# Mutating a nanobody against a nuclease domain protein from Dyella

The target was a nuclease domain-containing protein from the bacterium Dyella, and the sequence used may represent just one domain of it.

Target sequence: MKRSTPIARTAMKRSSRPKMTPARKAAAGEDCTLNVAGVCNYNAETVILAHFRWLGDCGGSMKPTDLQAAYGCSECNRWTDSPTPAERNATYESDRNFYALRAMVRTQLRMVAKGIIQVKGVAA

Its binding site centered on a helix presenting Asp95, Phe98, Tyr99, Arg102, Val105 and Arg106, a mix of charged and greasy side chains. Nearby loops added Ala37, Tyr42, Thr91 and Tyr92. The binder was a 115-residue nanobody, numbered here sequentially rather than by an antibody scheme.

Starting nanobody: QVQLQESGGGLVQPGGSLRLSCAASGSISSFRLLGWYRQPPGKQREWVATIFKSGVLVYADSVKGRFAISRDNAKNTVYLQMNDLKPEDTAVYYCNADNVFTESWGQGTQVTVSS

Co-folded model of the target and the binder:
């Protein structure tokens, strides 16, 4: 017997998606992982889990996950979204991608250390 | 992990100059960022200068025109030339080397600017 309904993933947004996941709650008190030279304010009180949409184009239909993200202070988060012309001119695009990659790796390592994520077959 | 050791700190009068060195135990050519930070007495550590692997240099506003960061990959050494020193430049200065998977800090060298 064959059923040809229904389409898989509709565009419907999950209404129960937690706004304050454990990964997001754990941002409180973390040091900034972006540490953009000339931008970072080094203020842990402003740190949130910032999601990288330009790095999170992983399959086109998925939104950035908490793994496509980094603990960033308010100034570094502003920089990722809306750098000033002077800030854009101070670095090459490859340097900006380096900052995002470094921040994401370091954030994930902190999540592992805190027990927020656990990956089978990877040393804690 | 590369070990970093700063040297060249000391006591200097206002308007004087110092050159800090940061010797690495291994190659610095692969690090994306090399930089200097400082911690003034009773204050939090603050950023001073960064040199990118690309050769781009970035400075804190408080030191622009007075400080110059450079590196010598053959000697695995990072430098901070500090000119026209002011009392507010008094701090412990730290060298930092950074890439995606590793970050190294030196133990610091004291710079004191006092008449």
């Amino acid at each position: 017997m064959k059923r040809s309904t229904p389409i898989a993933r509709t565009a419907m947004k999950r209404s129960s998606r937690p706004k304050m996941t454990p990964a997001r709650k754990a941002a409180a008190g973390e040091d900034c992982t972006l540490n953009v030279a000339g931008v970072c304010n080094y203020n842990a009180e402003t740190v949130i889990l910032a999601h990288f949409r330009w790095l999170g184009d992983c399959g086109g239909s998925m939104k950035p996950t908490d793994l496509q993200a980094a603990y960033g202070c308010s100034e570094c988060n502003r920089w990722t979204d809306s750098p000033t012309p002077a800030e854009r001119n101070a670095t090459y695009e490859s340097d900006r991608n380096f900052y995002a990659l470094r921040a994401m790796v370091r954030t994930q390592l902190r999540m592992v250390a805190k027990g927020i994520i656990q990956v089978k077959g990877v040393a804690a | 992990q590369v070990q970093l050791q700063e040297s060249g700190g000391g006591l200097v009068q206002p308007g004087g100059s110092l050159r800090l060195s940061c010797a690495a135990s291994g190659s610095i050519s692969s690090f994306r960022l090399l930089g200097w930070y400082r911690q003034p007495p009773g204050k939090q550590r603050e950023w001073v200068a960064t040199i990118f692997k690309s050769g781009v240099l970035v400075y804190a506003d408080s030191v622009k025109g007075r400080f110059a960061i450079s590196r010598d990959n053959a000697k695995n050494t990072v430098y901070l030339q500090m000119n026209d020193l002011k009392p507010e430049d008094t701090a412990v200065y730290y060298c930092n080397a950074d890439n995606v998977f590793t970050e190294s800090w030196g133990q610091g060298t004291q710079v004191t600017v006092s008449s």

Every structure and binding effect described here was inferred by computation, and none was observed in an experiment. A script chose the mutations, applying each set to the best design so far.

## R32F

R32F, in CDR1, was predicted to boost binding. The nanobody's Arg32 had formed a salt bridge with target Asp95, hydrogen-bonded to the backbone of Ser94 and leaned on Phe98. Phenylalanine kept only the Phe98 contact. An aromatic neighbor may have suited that ring better, although contacts also shifted elsewhere, with binder Val100 gaining a backbone hydrogen bond to target Arg106. This mutant became the best design so far.

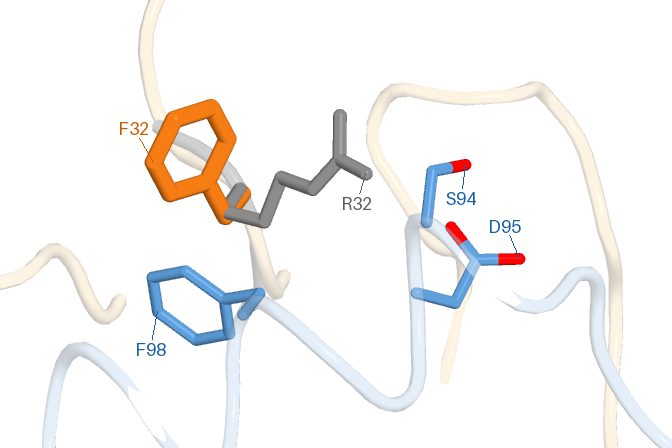
R32F beside target Ser94, Asp95 and Phe98, with the old side chain in gray, the new one in orange and target residues in blue. Dashes in these pictures mark polar contacts in a single prediction; a bond that most other predictions lack is treated as absent in the text.

## F101L

F101L, in CDR3, left the ranking essentially unchanged. Phenylalanine had rested against target Val105, whereas leucine only grazed Val105 and Leu109. The ring apparently contributed little, and the mutation was not kept.

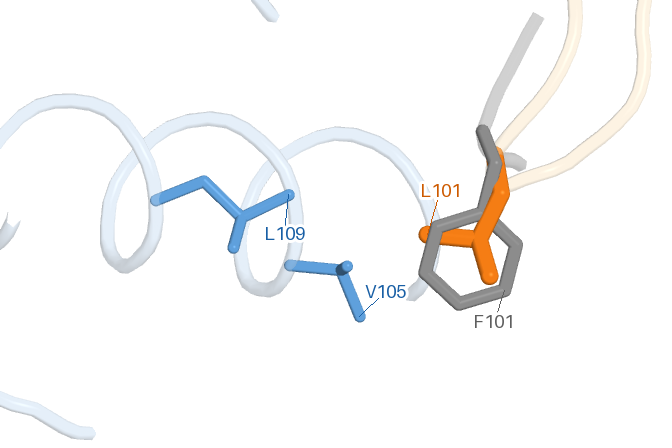
F101L near target Val105 and Leu109.

## F52W

The CDR2 mutation F52W was expected to hurt. Phenylalanine had sat against target Thr91, Asp95 and Tyr99. Tryptophan gave up Thr91, reached Val36, Ala37 and Trp79, and hydrogen-bonded to Tyr99. Meanwhile, binder Val56 and Val58 lost their hold on the target's Ala90 to Tyr92 stretch. The larger ring may have made its new contacts at its neighbors' expense, and Phe52 stayed.

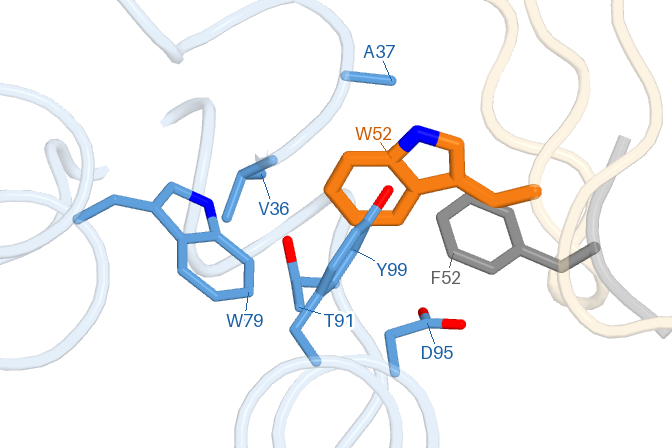
F52W among target Val36, Ala37, Trp79, Thr91, Asp95 and Tyr99.

## F52H, V100Q and T102W

Combining F52H in CDR2 with V100Q and T102W in CDR3 produced a mutant that ranked lower. His52 hydrogen-bonded to target Tyr99 but no longer covered Thr91 or Asp95. Gln100 lost Val105, and the backbone hydrogen bonds from binder positions 100 and 102 to target Arg106 disappeared, leaving Trp102 without a stable partner. The whole nanobody shifted too. A polar glutamine plausibly suited the greasy helix face poorly, but the blame could not be divided. All three were dropped.

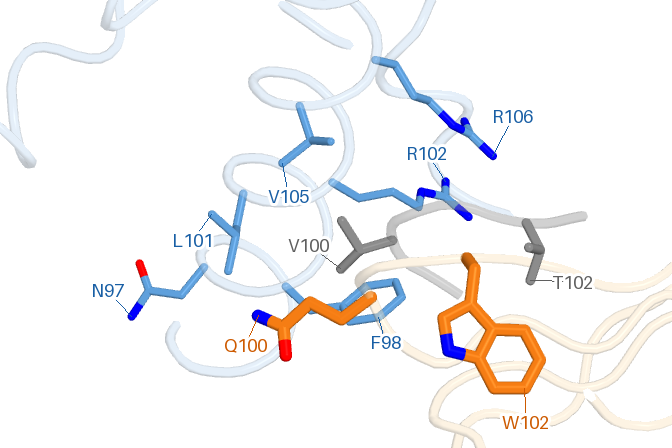
V100Q and T102W near target Phe98, Leu101, Arg102, Val105 and Arg106.

## K53R

K53R made no appreciable difference to predicted binding. Neither lysine nor arginine at this CDR2 position had a lasting contact with the target, so the nanobody kept Lys53.

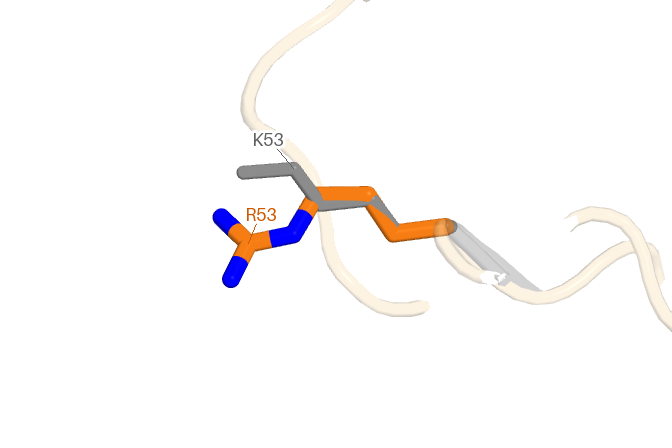
K53R, with no target residue close enough to be drawn.

## F32M, F52I and F101M

Replacing a phenylalanine in each CDR, with F32M, F52I and F101M, was expected neither to help nor to hurt. Met32 still lay against target Phe98, Ile52 retained only Asp95, and Met101 brushed Val105 and Leu109. New contacts from binder Trp47, Thr50 and Val58 to target Tyr42 and Ala37 may have offset the lost ring packing. The set was not adopted.

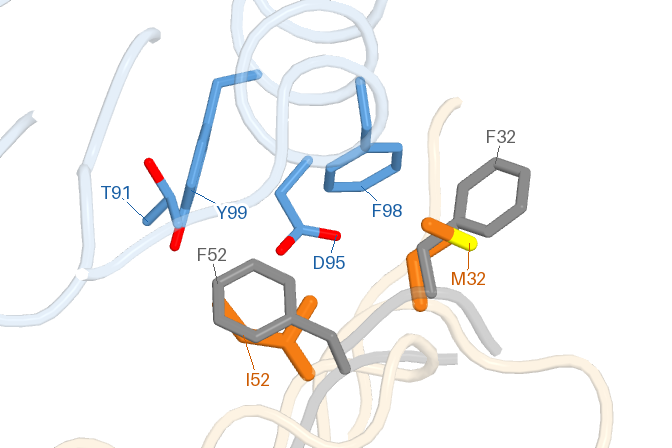
F52I and F32M beside target Thr91, Asp95, Phe98 and Tyr99.

## F32D, S54Y and N99D

With F32D, S54Y and N99D, spread across the three CDRs, the ranking again held level. Even aspartate at position 32 stayed against target Phe98. Tyr54 kept serine's contact with target Tyr92 but not its hydrogen bond to Asp95. Asp99 lost the backbone hydrogen bond to target Arg106, while binder Glu103 gained a salt bridge to that arginine, perhaps compensating. None was carried forward.

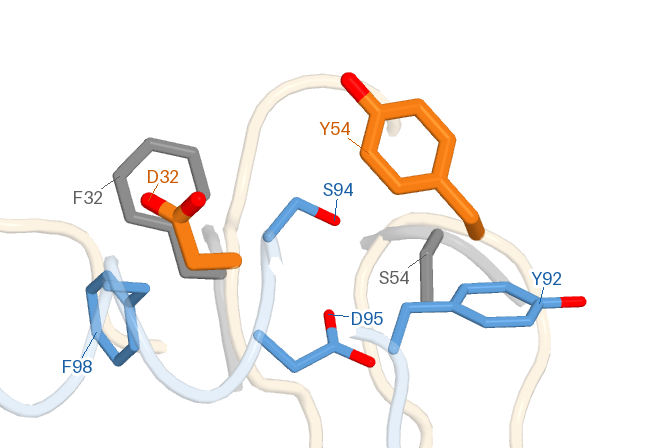
S54Y and F32D near target Tyr92, Ser94, Asp95 and Phe98.

## F52Y, V56K and V100I

Together, F52Y and V56K in CDR2 and V100I in CDR3 were predicted to boost binding. Tyr52 preserved phenylalanine's packing on target Thr91, Asp95 and Tyr99 and added a hydrogen bond to Tyr99. Where valine had touched Thr91 and Tyr92, the longer Lys56 lay along Ala90 and Tyr92 and hydrogen-bonded to the Asn89 backbone. Ile100 continued to cover target Phe98, Leu101 and Val105, though without valine's backbone bond to Arg106.

Adding polar tips while retaining packing was a plausible source of the gain, but no mutation was tested alone. All three entered the best design so far.

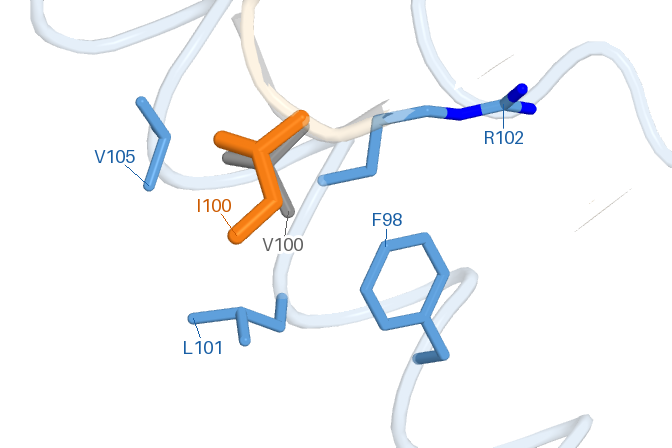
V100I against target Phe98, Leu101, Arg102 and Val105.

## E103Q

Removing a CDR3 charge with E103Q had no clear effect on predicted binding. Glutamate had been only skimming target Arg106 in this design, and glutamine did the same, so there was probably little attraction to lose. Glu103 remained.

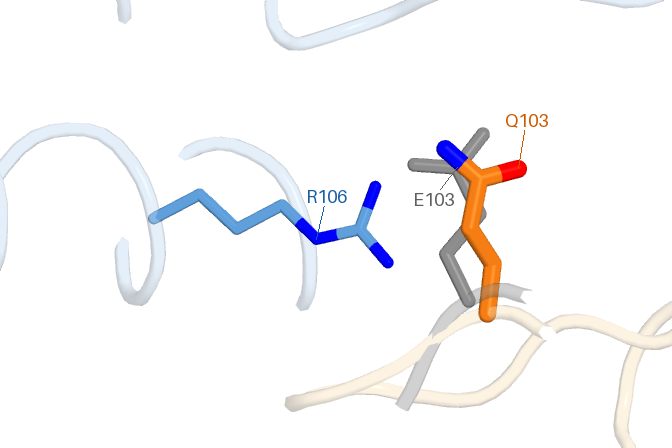
E103Q near target Arg106.

## T50Y, V58W and D98Y

T50Y and V58W in CDR2, with D98Y in CDR3, were predicted to diminish binding sharply. The mutant could not be placed on the target with confidence, so its contacts were unknown. Previously, Thr50 had grazed target Ala37, Val58 had touched Ala90, and Asp98 had formed salt bridges with Arg102 and Arg106. Crowding by the large rings, loss of the charge pairing, or both could have been responsible. The set was discarded.

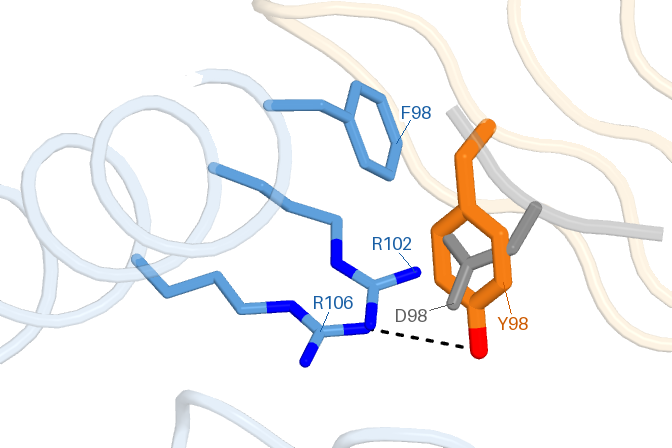
D98Y with target Phe98, Arg102 and Arg106.

## S54G, F101Y and E103L

The mutant carrying S54G in CDR2 plus F101Y and E103L in CDR3 ranked lower. Glycine gave up serine's hydrogen bond to target Asp95 and most of its contact with Tyr92. Tyr101 settled on Leu109 instead of Val105, and Leu103 met Tyr42 instead of Arg106. A more flexible CDR2 might have cost something, but the contacts singled out no cause. These mutations were left behind.

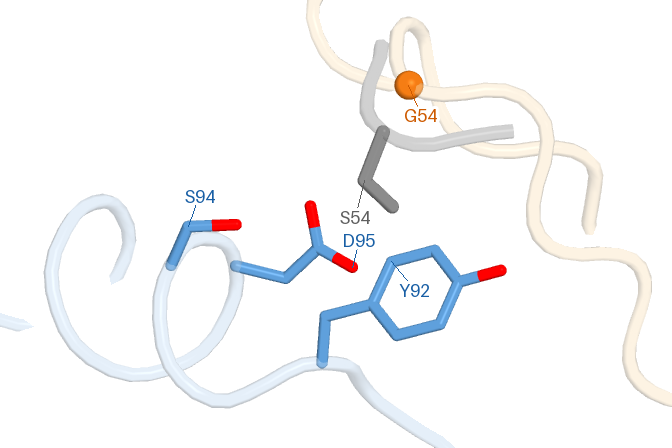
S54G beside target Tyr92, Ser94 and Asp95.

## F32L, S54N and N99W

F32L, S54N and N99W, one in each CDR, were expected to hurt badly. Leu32 still touched target Phe98, but Asn54 let go of Tyr92 and Asp95. Trp99 lost the backbone hydrogen bond to target Arg106 and made only glancing contact with it and Arg102. Binder Lys56 also traded target Asn89 and Ala90 for Thr91 and Asp95. Bulk at position 99 may have disturbed CDR3, though this was not isolated, and nothing was kept.

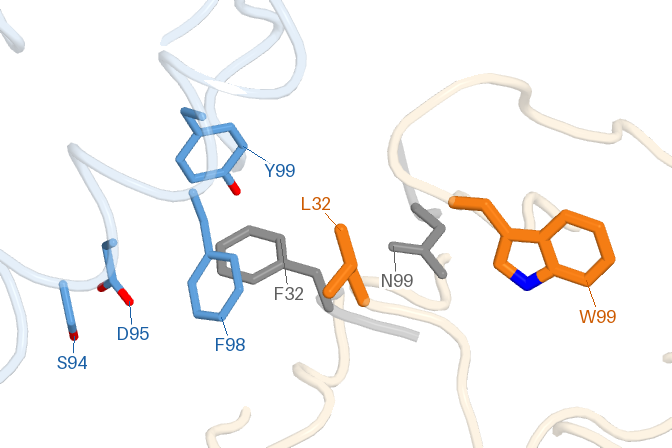
N99W and F32L near target Ser94, Asp95, Phe98 and Tyr99.

## S54D

On its own, S54D ranked about level with the best design so far. It replaced serine's hydrogen bond to target Asp95 with a nearby like charge, normally an unfavorable trade. However, binder Lys56 moved to form a salt bridge with Asp95, possibly easing the repulsion. The previous mutant had shown the same lysine movement and lost the same serine contacts, hinting that its trouble lay elsewhere. Ser54 was retained.

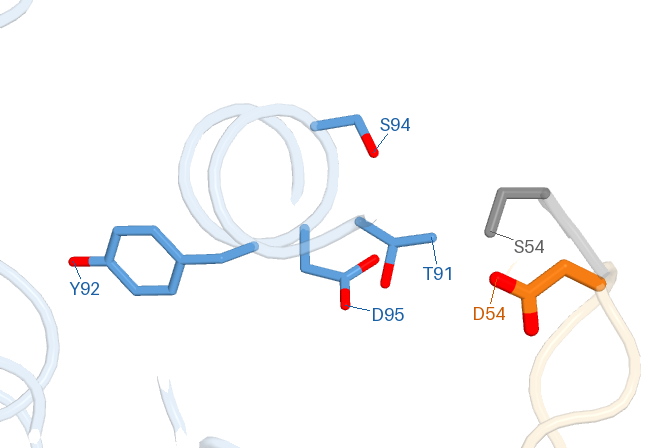
S54D beside target Thr91, Tyr92, Ser94 and Asp95.

## Y52L, D98E and I100H

Y52L in CDR2, joined by D98E and I100H in CDR3, was predicted to diminish binding. Leu52 lost target Thr91 and Tyr99, including the hydrogen bond. Glu98 paired with Arg102 but no longer with Arg106, and His100 kept Phe98 while losing Leu101 and Val105. The nanobody shifted, and its Ser54 and Lys56 lost their hydrogen bonds as well. With so much weakened at once, no single mutation could be blamed, and all were dropped.

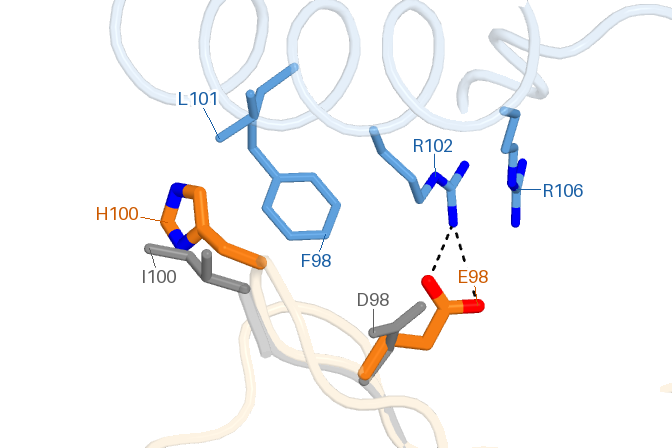
I100H and D98E near target Phe98, Leu101, Arg102 and Arg106, with the old binder laid onto the new pose.

## F32V, N99V and I100F

A mutant with F32V in CDR1 and N99V and I100F in CDR3 ranked far lower. Val32 still met target Phe98, and Phe100 added Arg102 to isoleucine's contacts, while Val99 lost its hold on Arg106. These changes did not readily explain so large a fall. Notably, this was another steep drop with a hydrophobic residue at binder position 99, which may have reshaped the loop. The set was rejected.

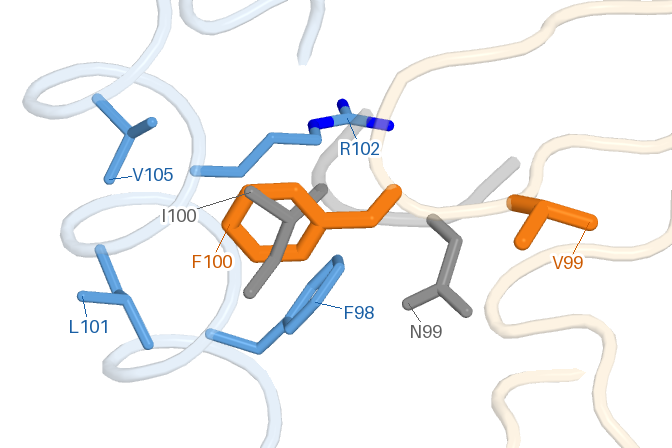
I100F and N99V near target Phe98, Leu101, Arg102 and Val105.

## L33E, L34V and F101L

L33E and L34V in CDR1, together with F101L in CDR3, were expected to help. Leu33 had simply rested on target Tyr99. Glutamate kept that contact, added a hydrogen bond to it, and formed salt bridges with target Arg102 and Arg3. Binder Tyr37 and Gln44 also picked up Arg3 and Thr5 in the target's N-terminal tail.

Position 34 had no stable target contact before or after, and Leu101 only brushed the helix, much as in its earlier neutral test. An acid placed between arginines was therefore the likeliest contributor, although L33E was never tried alone. This mutant became the best design so far.

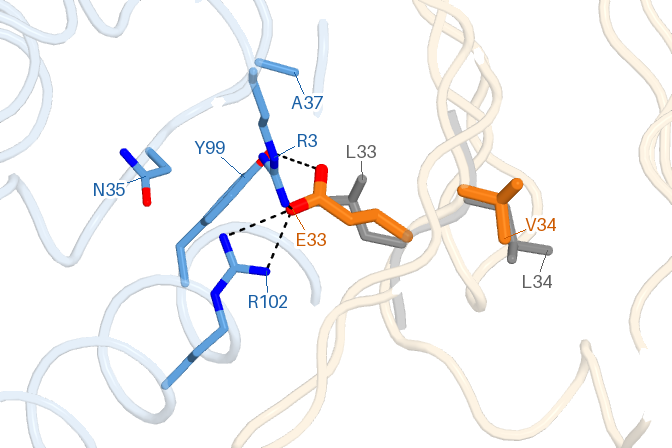
L33E and L34V near target Arg3, Asn35, Ala37, Tyr99 and Arg102.

## N99D

Predicted binding hardly moved with N99D. Aspartate preserved this CDR3 position's hydrogen bond to target Arg106, which used the backbone and so did not require asparagine. Binder Glu33, Tyr37 and Gln44 lost their contacts with the target's tail at no evident cost, suggesting that these were dispensable. Asn99 stayed.

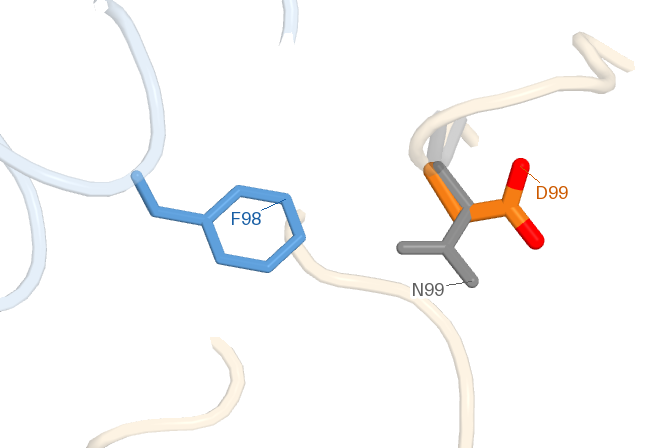
N99D near target Phe98.

## K53R, L57I and N99D

Adding the CDR2 mutations K53R and L57I to N99D gave a similar ranking to the best design so far. Arg53 came just within reach of target Phe98, position 57 remained without a firm contact, and Asp99 kept the backbone bond to Arg106. These conservative changes altered little and were not adopted.

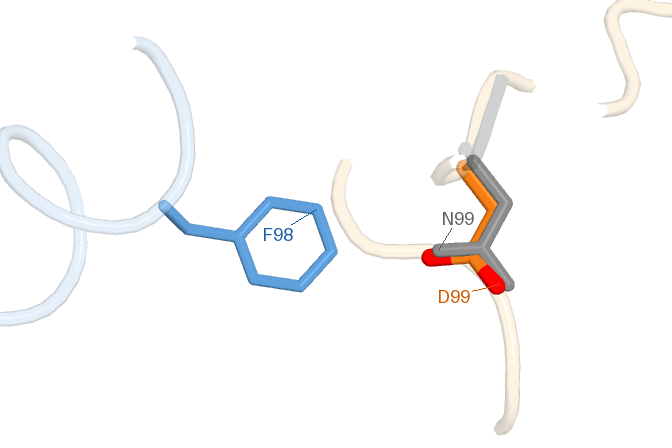
N99D, from the triple mutant, near target Phe98.

## The resulting nanobody

The best design overall carried R32F, L33E, L34V, F52Y, V56K, V100I and F101L. It ranked far higher than the starting nanobody, and its interface was predicted with confidence.

Final sequence: QVQLQESGGGLVQPGGSLRLSCAASGSISSFFEVGWYRQPPGKQREWVATIYKSGKLVYADSVKGRFAISRDNAKNTVYLQMNDLKPEDTAVYYCNADNILTESWGQGTQVTVSS

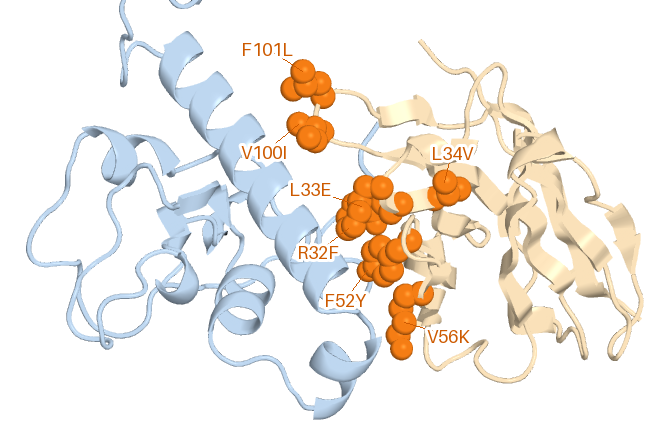
The final complex, with the target in pale blue, the binder in pale orange and side chains that differ from the start as orange spheres.

## What this target wants from a binder

The predictions favored hydrophobic cover for the helix around target Phe98 and Val105, supplied by binder Phe32 and Ile100. Phenylalanine beat arginine at position 32, although methionine and aspartate were tolerated in combinations. Beside that patch, they favored acids at binder positions 33 and 98, facing target Arg102 and, for Asp98, Arg106. In the final model both also reached target Arg3, while framework Arg45 and Trp105 met the tail, whose contribution remained uncertain.

In CDR2, the favored combination was Tyr52, packing against and hydrogen-bonding to target Tyr99, and Lys56, reaching along Asn89 to Tyr92. Binder position 99 did best with a small polar residue, asparagine or aspartate, while positions 53, 101 and 103 tolerated conservative swaps.

The predictions argued most directly against tryptophan at binder position 52. From combined mutations, they also cautioned against hydrophobic residues at 99, polar residues at 100, and large aromatics introduced together at 50, 58 and 98.